Biochemist: The target is a DUF2059 domain-containing protein from Aquimarina.

Target sequence: MKNRFIGLVLFFIISLQSIAQQPTLTESVTQYLNINGTTEQYEHAVSSLLVMLKQQYASKNVPDTVWDELSQHKPTAINQIKAMLVSAYRSHFDQVEINDMIDFYKTPTGQQMIKDQTKLTQEDRDKMSFFYNSPTGKKILDESDALNKSVSEISENWSRGLYKSMTALLAEKGYVL

Starting minibinder sequence: MLDPEEKALISLLIRSGGNSEDVVIVIILSRILRFIISQMNLMKEVRDEDNSDSSSSSKKKKKKK

Folding the sequences together gives this model.
């Protein structure tokens, strides 16, 4: 009698731990954006925006400490664009598809595609072909026109908002074009 | 950092009457879209290689021009 209760309790606890360890679709899409090269591109985009702003304000004698302060907003800007992109990706892909995409991009082949395409081996290209001919891989290509349009519109809105927020911070400190 | 092509694009956009905000937005979008297009073209190329290998013996005769 006591051993049956202990067995039922352990089974229930193990089941709860499995459920609690499953990522949400939002968490999974966020992980996907981090490993597929997307987050890095927007990090570079924020850095480029700051470089271009510094050039536009060259005649205004803005101290380097002000530029350092603006650069501290980068993590917030990156979290904002990632949240916006998560919404777009969730409208195009389900949990199973996102899991398949994560699994592929975690491989050395998936990372090599992002790092340096000129170093892809034939074995890499065969693994890529296998993935992109899978149901998930076909879905990526089928959705790509609509998703890329959404990403372009989101990116334009985000970058314009970021530019305006940075120029507003500069204006608060007395620097205007 | 801005590469030489981005610097040239900035100069062209300014000469074309682009305002300071729009110049920044176009450069950022260009960078994001180039990444997306590069990845998509690679995916399509790899898939087309597989299909091309299936029919490559017949296609070798059509490669002249």
């Amino acid at each position: 009698m006591k051993n049956r209760f202990i067995g039922l309790v352990l089974f229930f606890i193990i089941s709860l731990q499995s459920i609690a360890q499953q990522p949400t679709l939002t968490e999974s899409v966020t992980q996907y954006l981090n490993i597929n090269g997307t987050t890095e591109q927007y990090e570079h985009a924020v850095s480029s925006l700051l470089v271009m702003l510094k050039q536009q304000y060259a005649s205004k004698n803005v101290p380097d400490t002000v530029w350092d302060e603006l650069s501290q907003h980068k993590p917030t800007a990156i979290n904002q664009i990632k949240a916006m992109l998560v919404s777009a990706y969730r409208s195009h892909f389900d949990q199973v598809e996102i899991n398949d995409m994560i699994d592929f991009y975690k491989t050395p082949t998936g990372q090599q595609m992002i790092k340096d395409q000129t170093k892809l081996t034939q074995e890499d290209r065969d693994k890529m072909s296998f993935f992109y001919n899978s149901p998930t891989g076909k879905k990526i290509l089928d959705e790509s026109d609509a998703l890329n349009k959404s990403v372009s519109e989101i990116s334009e809105n985000w970058s314009r908002g970021l530019y305006k927020s940075m120029t507003a911070l500069l204006a608060e400190k007395g620097y205007v074009l | 950092m801005l590469d030489p092509e981005e610097k040239a694009l900035i100069s062209l956009l300014i000469r074309s009457g682009g305002n300071s905000e729009d110049v920044v937005i176009v450069i950022i979008l260009s960078r994001i879209l180039r990444f997306i297009i590069s990845q998509m073209n690679l995916m399509k190329e790899v898939r087309d290689e597989d299909n091309s290998d299936s029919s490559s013996s017949s296609k070798k005769k059509k490669k002249k021009k």

Structural biologist: The structures and binding effects we discuss are all computed predictions, not experimental findings.

Biochemist: In your view, is p.Ser20Pro/p.Ile25Val/p.Leu42Thr in the binder a gain or a loss for binding?

Structural biologist: Seemingly neither; the prediction is a wash, so the starting design remains our baseline. Pro20 keeps the backbone hydrogen bond to target Gln56 and trades a bond to target Tyr163 for contact with Leu177. Val25 keeps isoleucine's partners. Leu42 lies against target Met113, Gln117, Leu120 and Met128, whereas the smaller, polar threonine reaches only Gln117, hydrogen-bonding to it.

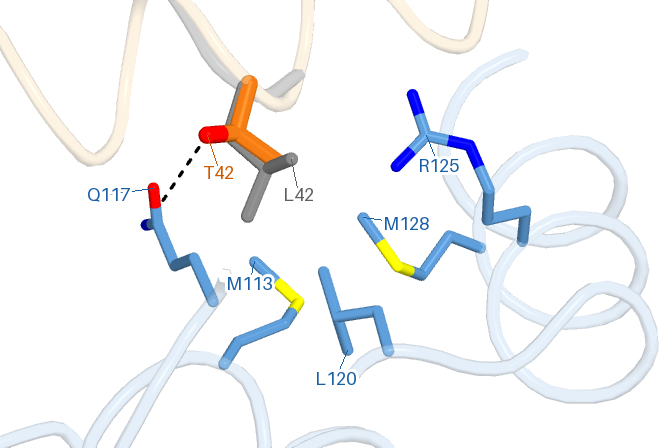
Binder p.Leu42Thr, with the old side chain gray, the new one orange and target residues including Met113, Gln117 and Met128 blue. Each close-up shows one of several predicted models, with close polar atoms joined by dashes; only those that persist from model to model count as bonds in the text.

Biochemist: If we introduce p.Arg31Glu/p.Arg47Leu/p.Lys63Arg, should we expect the binder to improve?

Structural biologist: No, expect no meaningful change. In the binder's second helix, Glu31 preserves the hydrogen bond to target Ser48 and adds one to His44, suggesting that this polar patch accepts either charge. Position 47 shifts from target Leu141 to Tyr132. Neither residue at loop position 63 holds a contact with the target.

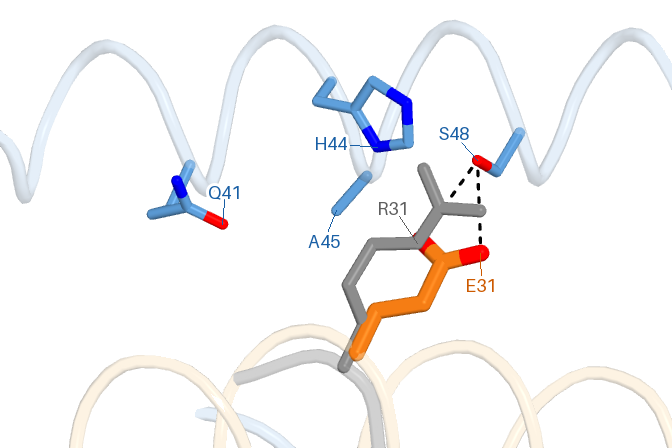
Binder p.Arg31Glu beside target Gln41, His44 and Ser48.

Biochemist: What happens to binding when the binder carries p.Ile36Leu/p.Leu42Phe/p.Val46Ile?

Structural biologist: Predicted binding stays level. All three positions remain hydrophobic and keep their target partners: Asn148 and Val151 for 36, the Met113 patch for 42, and Arg125, Met128 and Ser129 for 46. There seems to be room for extra bulk, although binder Ser38 and Gln39 lose their hydrogen bonds.

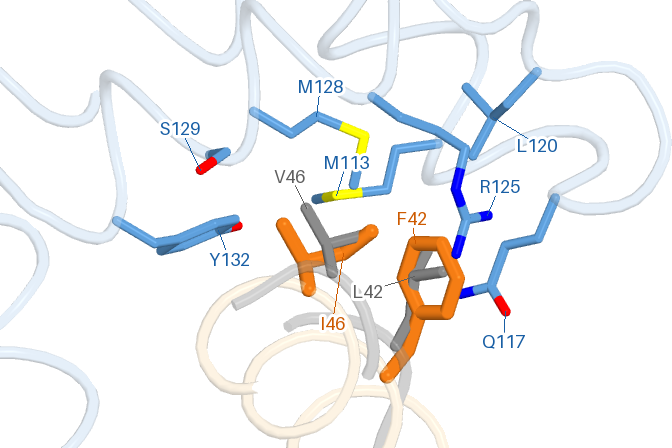
Binder p.Leu42Phe/p.Val46Ile near target Met113, Arg125 and Met128.

Biochemist: Does p.Leu29Tyr/p.Met43Leu/p.Asp50Glu strengthen binding?

Structural biologist: No, modelled binding gets much weaker. Leu29 rests on target Ser155 and Glu156, while tyrosine meets Ser152 instead. Leu43 keeps target Tyr132 but lacks methionine's reach to Leu141. Glu50 gains a hydrogen bond to target Ser129, yet distant binder Glu21 loses packing. The bulky ring may unsettle the helix, though no replacement is isolated.

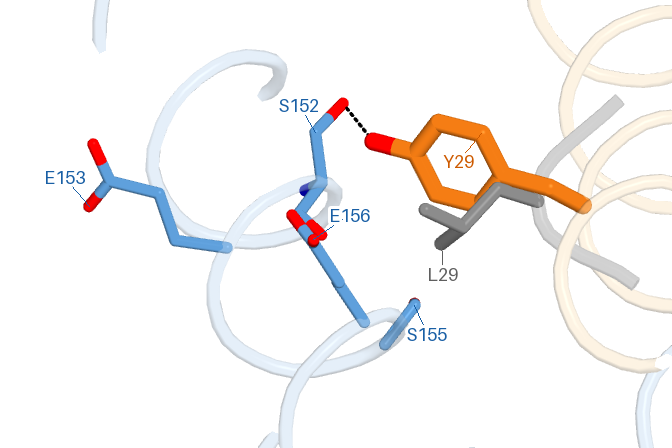
Binder p.Leu29Tyr beside target Ser152, Ser155 and Glu156.

Biochemist: Does binding get worse or better with p.Val24Tyr/p.Phe35Asn/p.Gln39Thr?

Structural biologist: Far worse, by the prediction. Tyr24 still meets target Leu49, Met52 and Tyr163, but nearby binder Ser20 and Ile28 lose contacts, which suggests crowding. Asn35 gives up nearly all the ring's packing against target Gly37 and Gln41. The shorter Thr39 bonds to target Gln117 in place of the Met113 backbone.

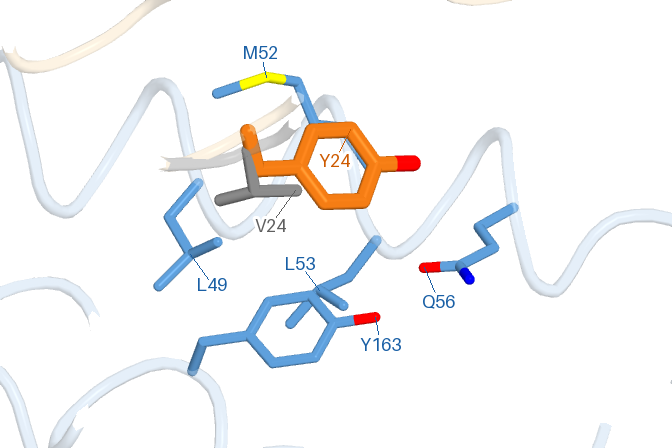
Binder p.Val24Tyr among target Leu49, Met52 and Tyr163.

Biochemist: Does p.Ile10Met/p.Arg31Tyr/p.Leu42Ile damage the interface?

Structural biologist: No, binding is expected to hold. From the first helix, the longer Met10 keeps target Met52 and also reaches Gln55. Tyr31 exchanges the hydrogen bond to target Ser48 for one to Gln41 and leans on His44. Ile42 covers the same patch as leucine. The added contacts bring no evident net benefit.

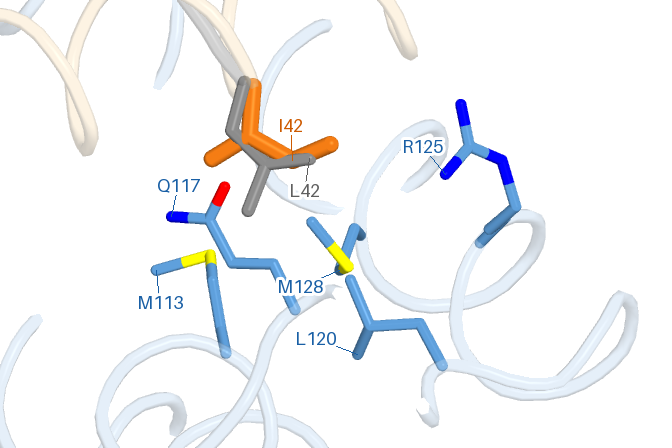
Binder p.Leu42Ile against target Met113, Leu120 and Met128.

Biochemist: Would you call p.Leu29Phe/p.Leu42Ile/p.Glu45Asp a gain or a loss?

Structural biologist: A large predicted loss. Phe29 leaves target Ser155 for Ser152 while keeping Glu156, and binder Glu21 again loses packing. Ile42 drops target Met113, and Asp45 preserves the salt bridge to target Arg125. Since the previous design tolerates Ile42, I suspect the ring at 29.

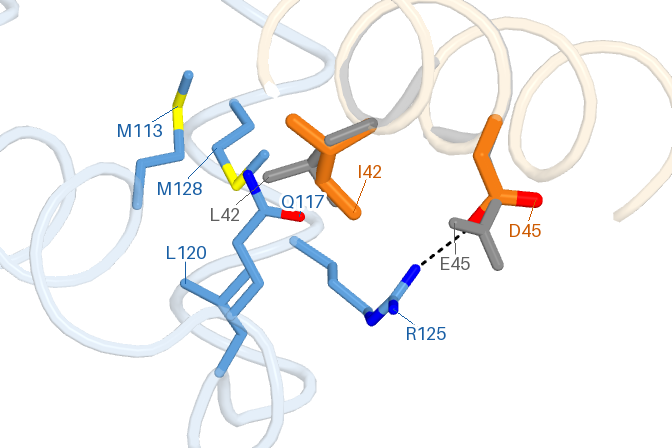
Binder p.Leu42Ile/p.Glu45Asp near target Leu120, Arg125 and Met128.

Biochemist: Should we expect improvement from p.Leu33Thr/p.Leu42Asp/p.Met43Leu?

Structural biologist: No, expect a steep decline. Thr33 loses a marginal contact with target Ser152. Asp42 retains only target Gln117, and Leu43 again misses target Leu141. A design with Thr42 sheds the same packing at 42 without declining, so the cost may come from placing a charge beside hydrophobic residues, from losing Met43, or both.

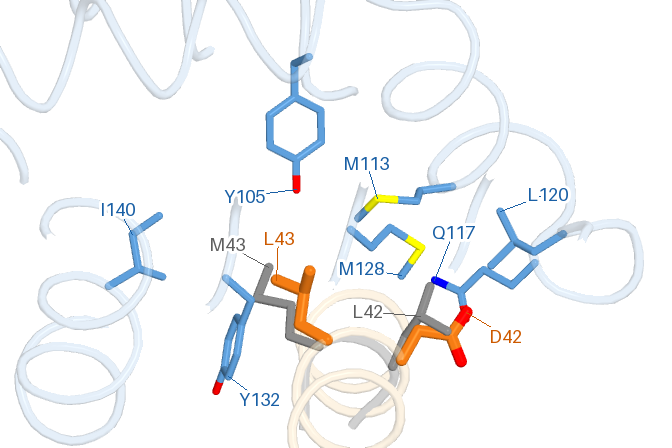
Binder p.Leu42Asp/p.Met43Leu near target Gln117, Met128 and Tyr132.

Biochemist: What happens to binding with p.Val24Leu/p.Leu33Asn/p.Gln39Ser?

Structural biologist: It is predicted to deteriorate sharply. Leu24 adds target Leu53 and Gln56 to valine's contacts, but binder Ser20 and Glu21 lose interactions, perhaps through crowding again. Asn33 hydrogen-bonds to target Ser152. Ser39 appears too short to reach the target's Met113 backbone and makes no lasting contact.

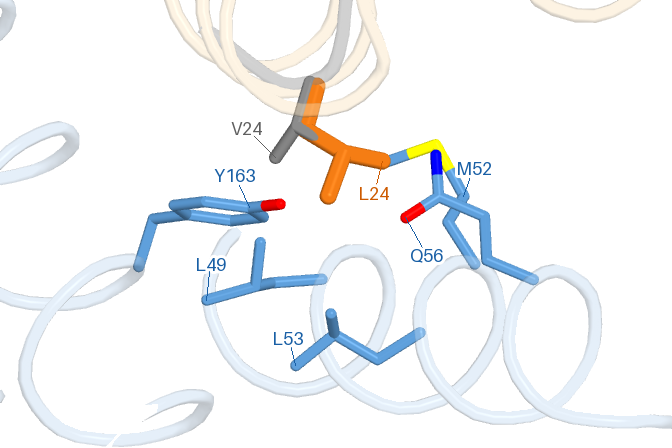
Binder p.Val24Leu among target Leu49, Leu53, Gln56 and Tyr163.

Biochemist: Does p.Phe35Ile/p.Ile36Val/p.Asp50Gln make binding stronger?

Structural biologist: No, computed binding stays about the same. Ile35 keeps target Gln41 but loses Gly37, and Val36 leaves target Val151 and only grazes Asn148. Gln50 hydrogen-bonds to target Ser129 and Asn133, which aspartate hardly reaches, possibly offsetting the thinner packing. Binder Gln39 loses its bond here too, so that bond seems dispensable.

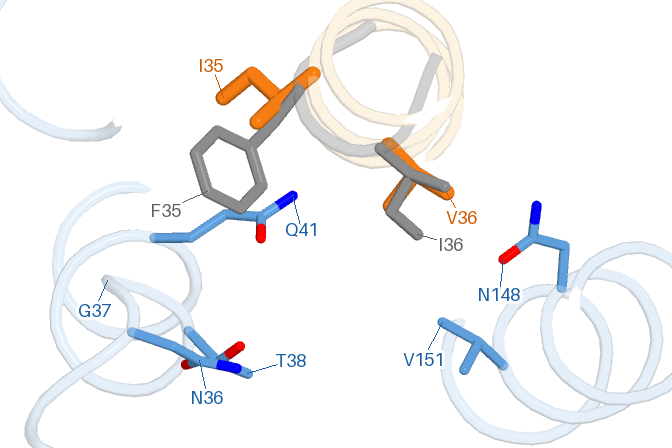
Binder p.Phe35Ile/p.Ile36Val near target Gly37, Gln41, Asn148 and Val151.

Biochemist: Is binding worse or better with p.Ile10Arg/p.Ile25Val/p.Leu33Asn?

Structural biologist: Better, according to the prediction, and this design becomes the baseline. Arg10 keeps the packing against target Met52 and adds a hydrogen bond to Gln55, as suits a long side chain with a polar tip. Val25 keeps target Ser159 and Arg160 but loses Glu156. Asn33, like leucine, only brushes target Ser152. Binder Arg31 and Met40 gain contacts with target His44 and Ser144, respectively. Arg10 plausibly contributes, but the credit belongs to the set.

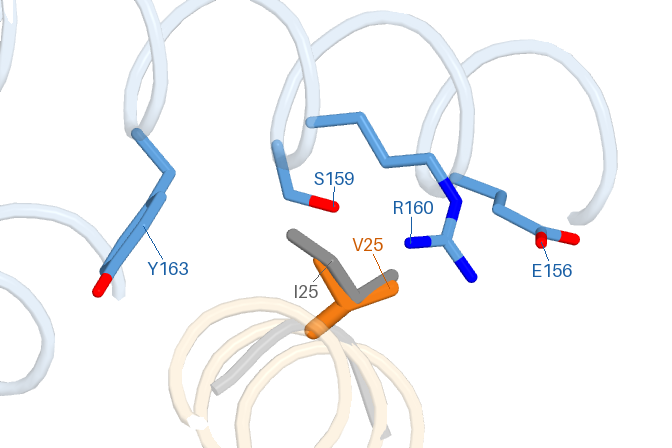
Binder p.Ile25Val beside target Glu156, Ser159 and Arg160.

Biochemist: Does adding p.Asp22Thr/p.Leu29His/p.Ile32Thr to that baseline damage the interface?

Structural biologist: Yes, predicted binding suffers badly. Thr22 forfeits the salt bridge to target Arg160. His29 abandons target Ser155 and Glu156 to bond with Ser152. Thr32 keeps target Tyr42, loses Gln41 and bonds to Ser155. The new hydrogen bonds apparently cannot repay the lost charge pair and nonpolar packing.

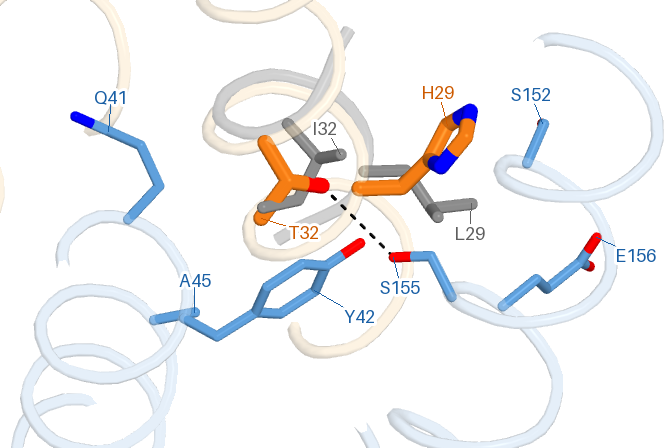
Binder p.Leu29His/p.Ile32Thr near target Tyr42, Ser152 and Ser155.

Biochemist: Is p.Leu2Arg/p.Arg10Gln/p.Met43Thr a gain or a loss?

Structural biologist: A loss, as modelled. At loop position 2, arginine gives up leucine's hydrophobic contact with target Met52. Gln10 preserves the interactions of Arg10. Thr43 keeps target Tyr132 and Leu141 but misses Ile140, which methionine reaches in this baseline. Poorer hydrophobic coverage at either site could be responsible.

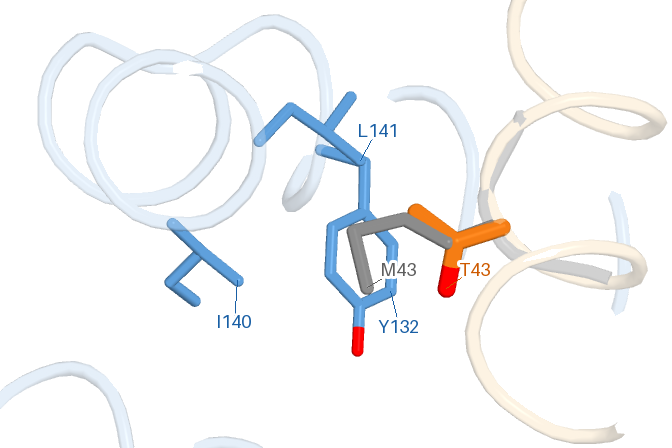
Binder p.Met43Thr beside target Tyr132, Ile140 and Leu141.

Biochemist: If we introduce p.Ser20Pro/p.Ile27Val/p.Lys63Arg, should the binder improve?

Structural biologist: Yes, improvement is expected, and all three replacements join the baseline. Pro20 again keeps target Gln56 and trades Tyr163 for Leu177. Val27 still touches target Met52, and position 63 stays off the interface. Binder Leu2, Glu6 and Arg10 gain interactions with target Val51, Ser48 and Gln55, respectively. Proline may steady the start of the helix, or the smaller valine may let neighbors settle closer. Pro20 and Arg63 each appear earlier without a net gain, so the cause is uncertain.

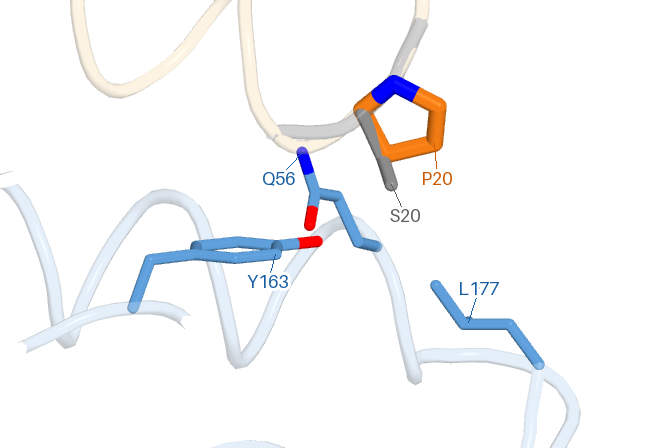
Binder p.Ser20Pro near target Gln56, Tyr163 and Leu177.

Biochemist: What happens when the binder carries p.Glu21Leu/p.Arg31Lys/p.Lys61Asp?

Structural biologist: Binding is predicted to stay level. Leu21 loses the salt bridges to target Arg160 and Lys164 but lies against both residues and Tyr163, so nonpolar contact may compensate. Lys31 keeps target His44 while losing Gln41 and Ala45. Loop position 61 engages the target in neither form.

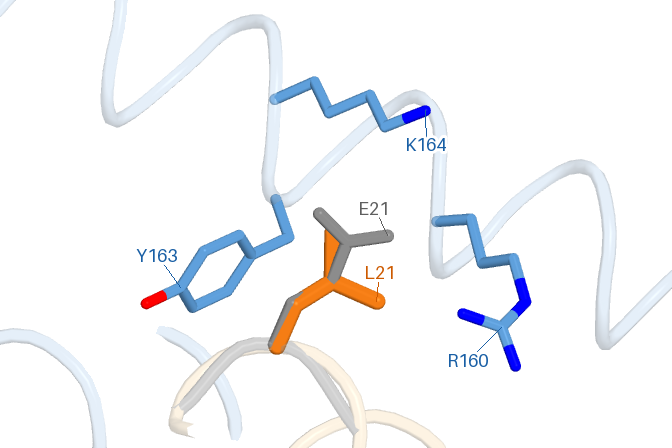
Binder p.Glu21Leu against target Arg160, Tyr163 and Lys164.

Biochemist: Does p.Val46Ala/p.Arg47Leu/p.Ser54Asp strengthen binding?

Structural biologist: No, modelled binding is about the same. The small Ala46 keeps target Met128 but loses Arg125, Leu47 switches from target Leu141 to Tyr132, and position 54 still has no regular partner. Binder Asn33 and Gln39 gain hydrogen bonds to target Ser152 and Tyr105, respectively. This end of the helix seems forgiving.

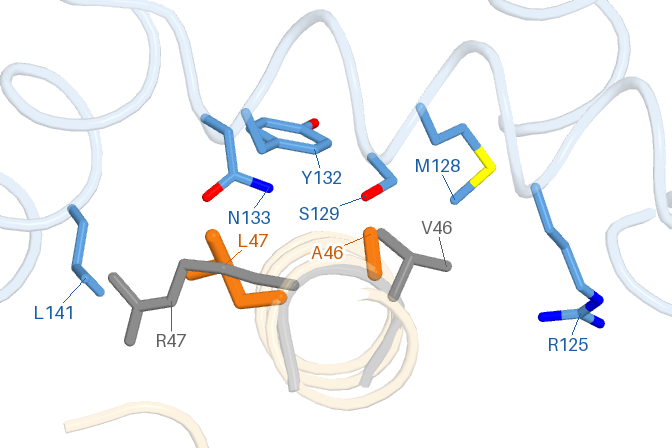
Binder p.Val46Ala/p.Arg47Leu near target Arg125, Met128, Tyr132 and Leu141.

Biochemist: Which design comes out best overall?

Structural biologist: The one carrying p.Ile10Arg/p.Ser20Pro/p.Ile25Val/p.Ile27Val/p.Leu33Asn/p.Lys63Arg. It is predicted to bind far better than the start, with a confidently modelled interface.

Its sequence is: MLDPEEKALRSLLIRSGGNPEDVVVVVILSRINRFIISQMNLMKEVRDEDNSDSSSSSKKKKRKK

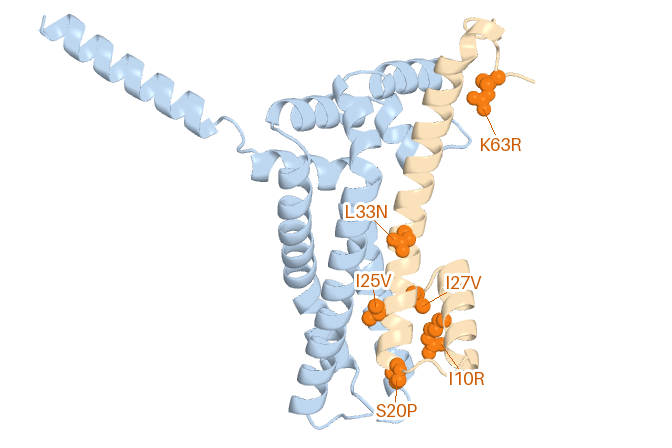
The final complex, with the target pale blue, the binder pale orange and side chains that differ from the start as orange spheres.

Biochemist: What does this target want from a binder?

Structural biologist: The predictions favor a long helix with a closely fitted hydrophobic face. Binder Val24, Val27 and Ile28 cover the region around target Leu49 and Met52. Binder Leu29, Ile32, Phe35 and Ile36 line the middle, while Leu42 and Met43 meet the patches around target Met128 and Tyr132. Acidic residues at binder positions 21, 22, 45 and 49 pair with target Arg160, Lys164 and Arg125, although leucine also serves at 21.

They also favor keeping binder Leu2 and combining Arg10 and Pro20 with compact valines at 25 and 27 and a polar Asn33. Binder positions 31, 46 and 47 accept some variety, as does 42 among the uncharged residues tried.

They disfavor designs with rings at 29, larger residues at 24 together with shorter ones at 39, aspartate at 42, threonines at 22 and 32, or replacements for Met43. Each of those warnings is inferred from combined replacements, but together they suggest preserving the fit of the hydrophobic face before adding hydrogen bonds.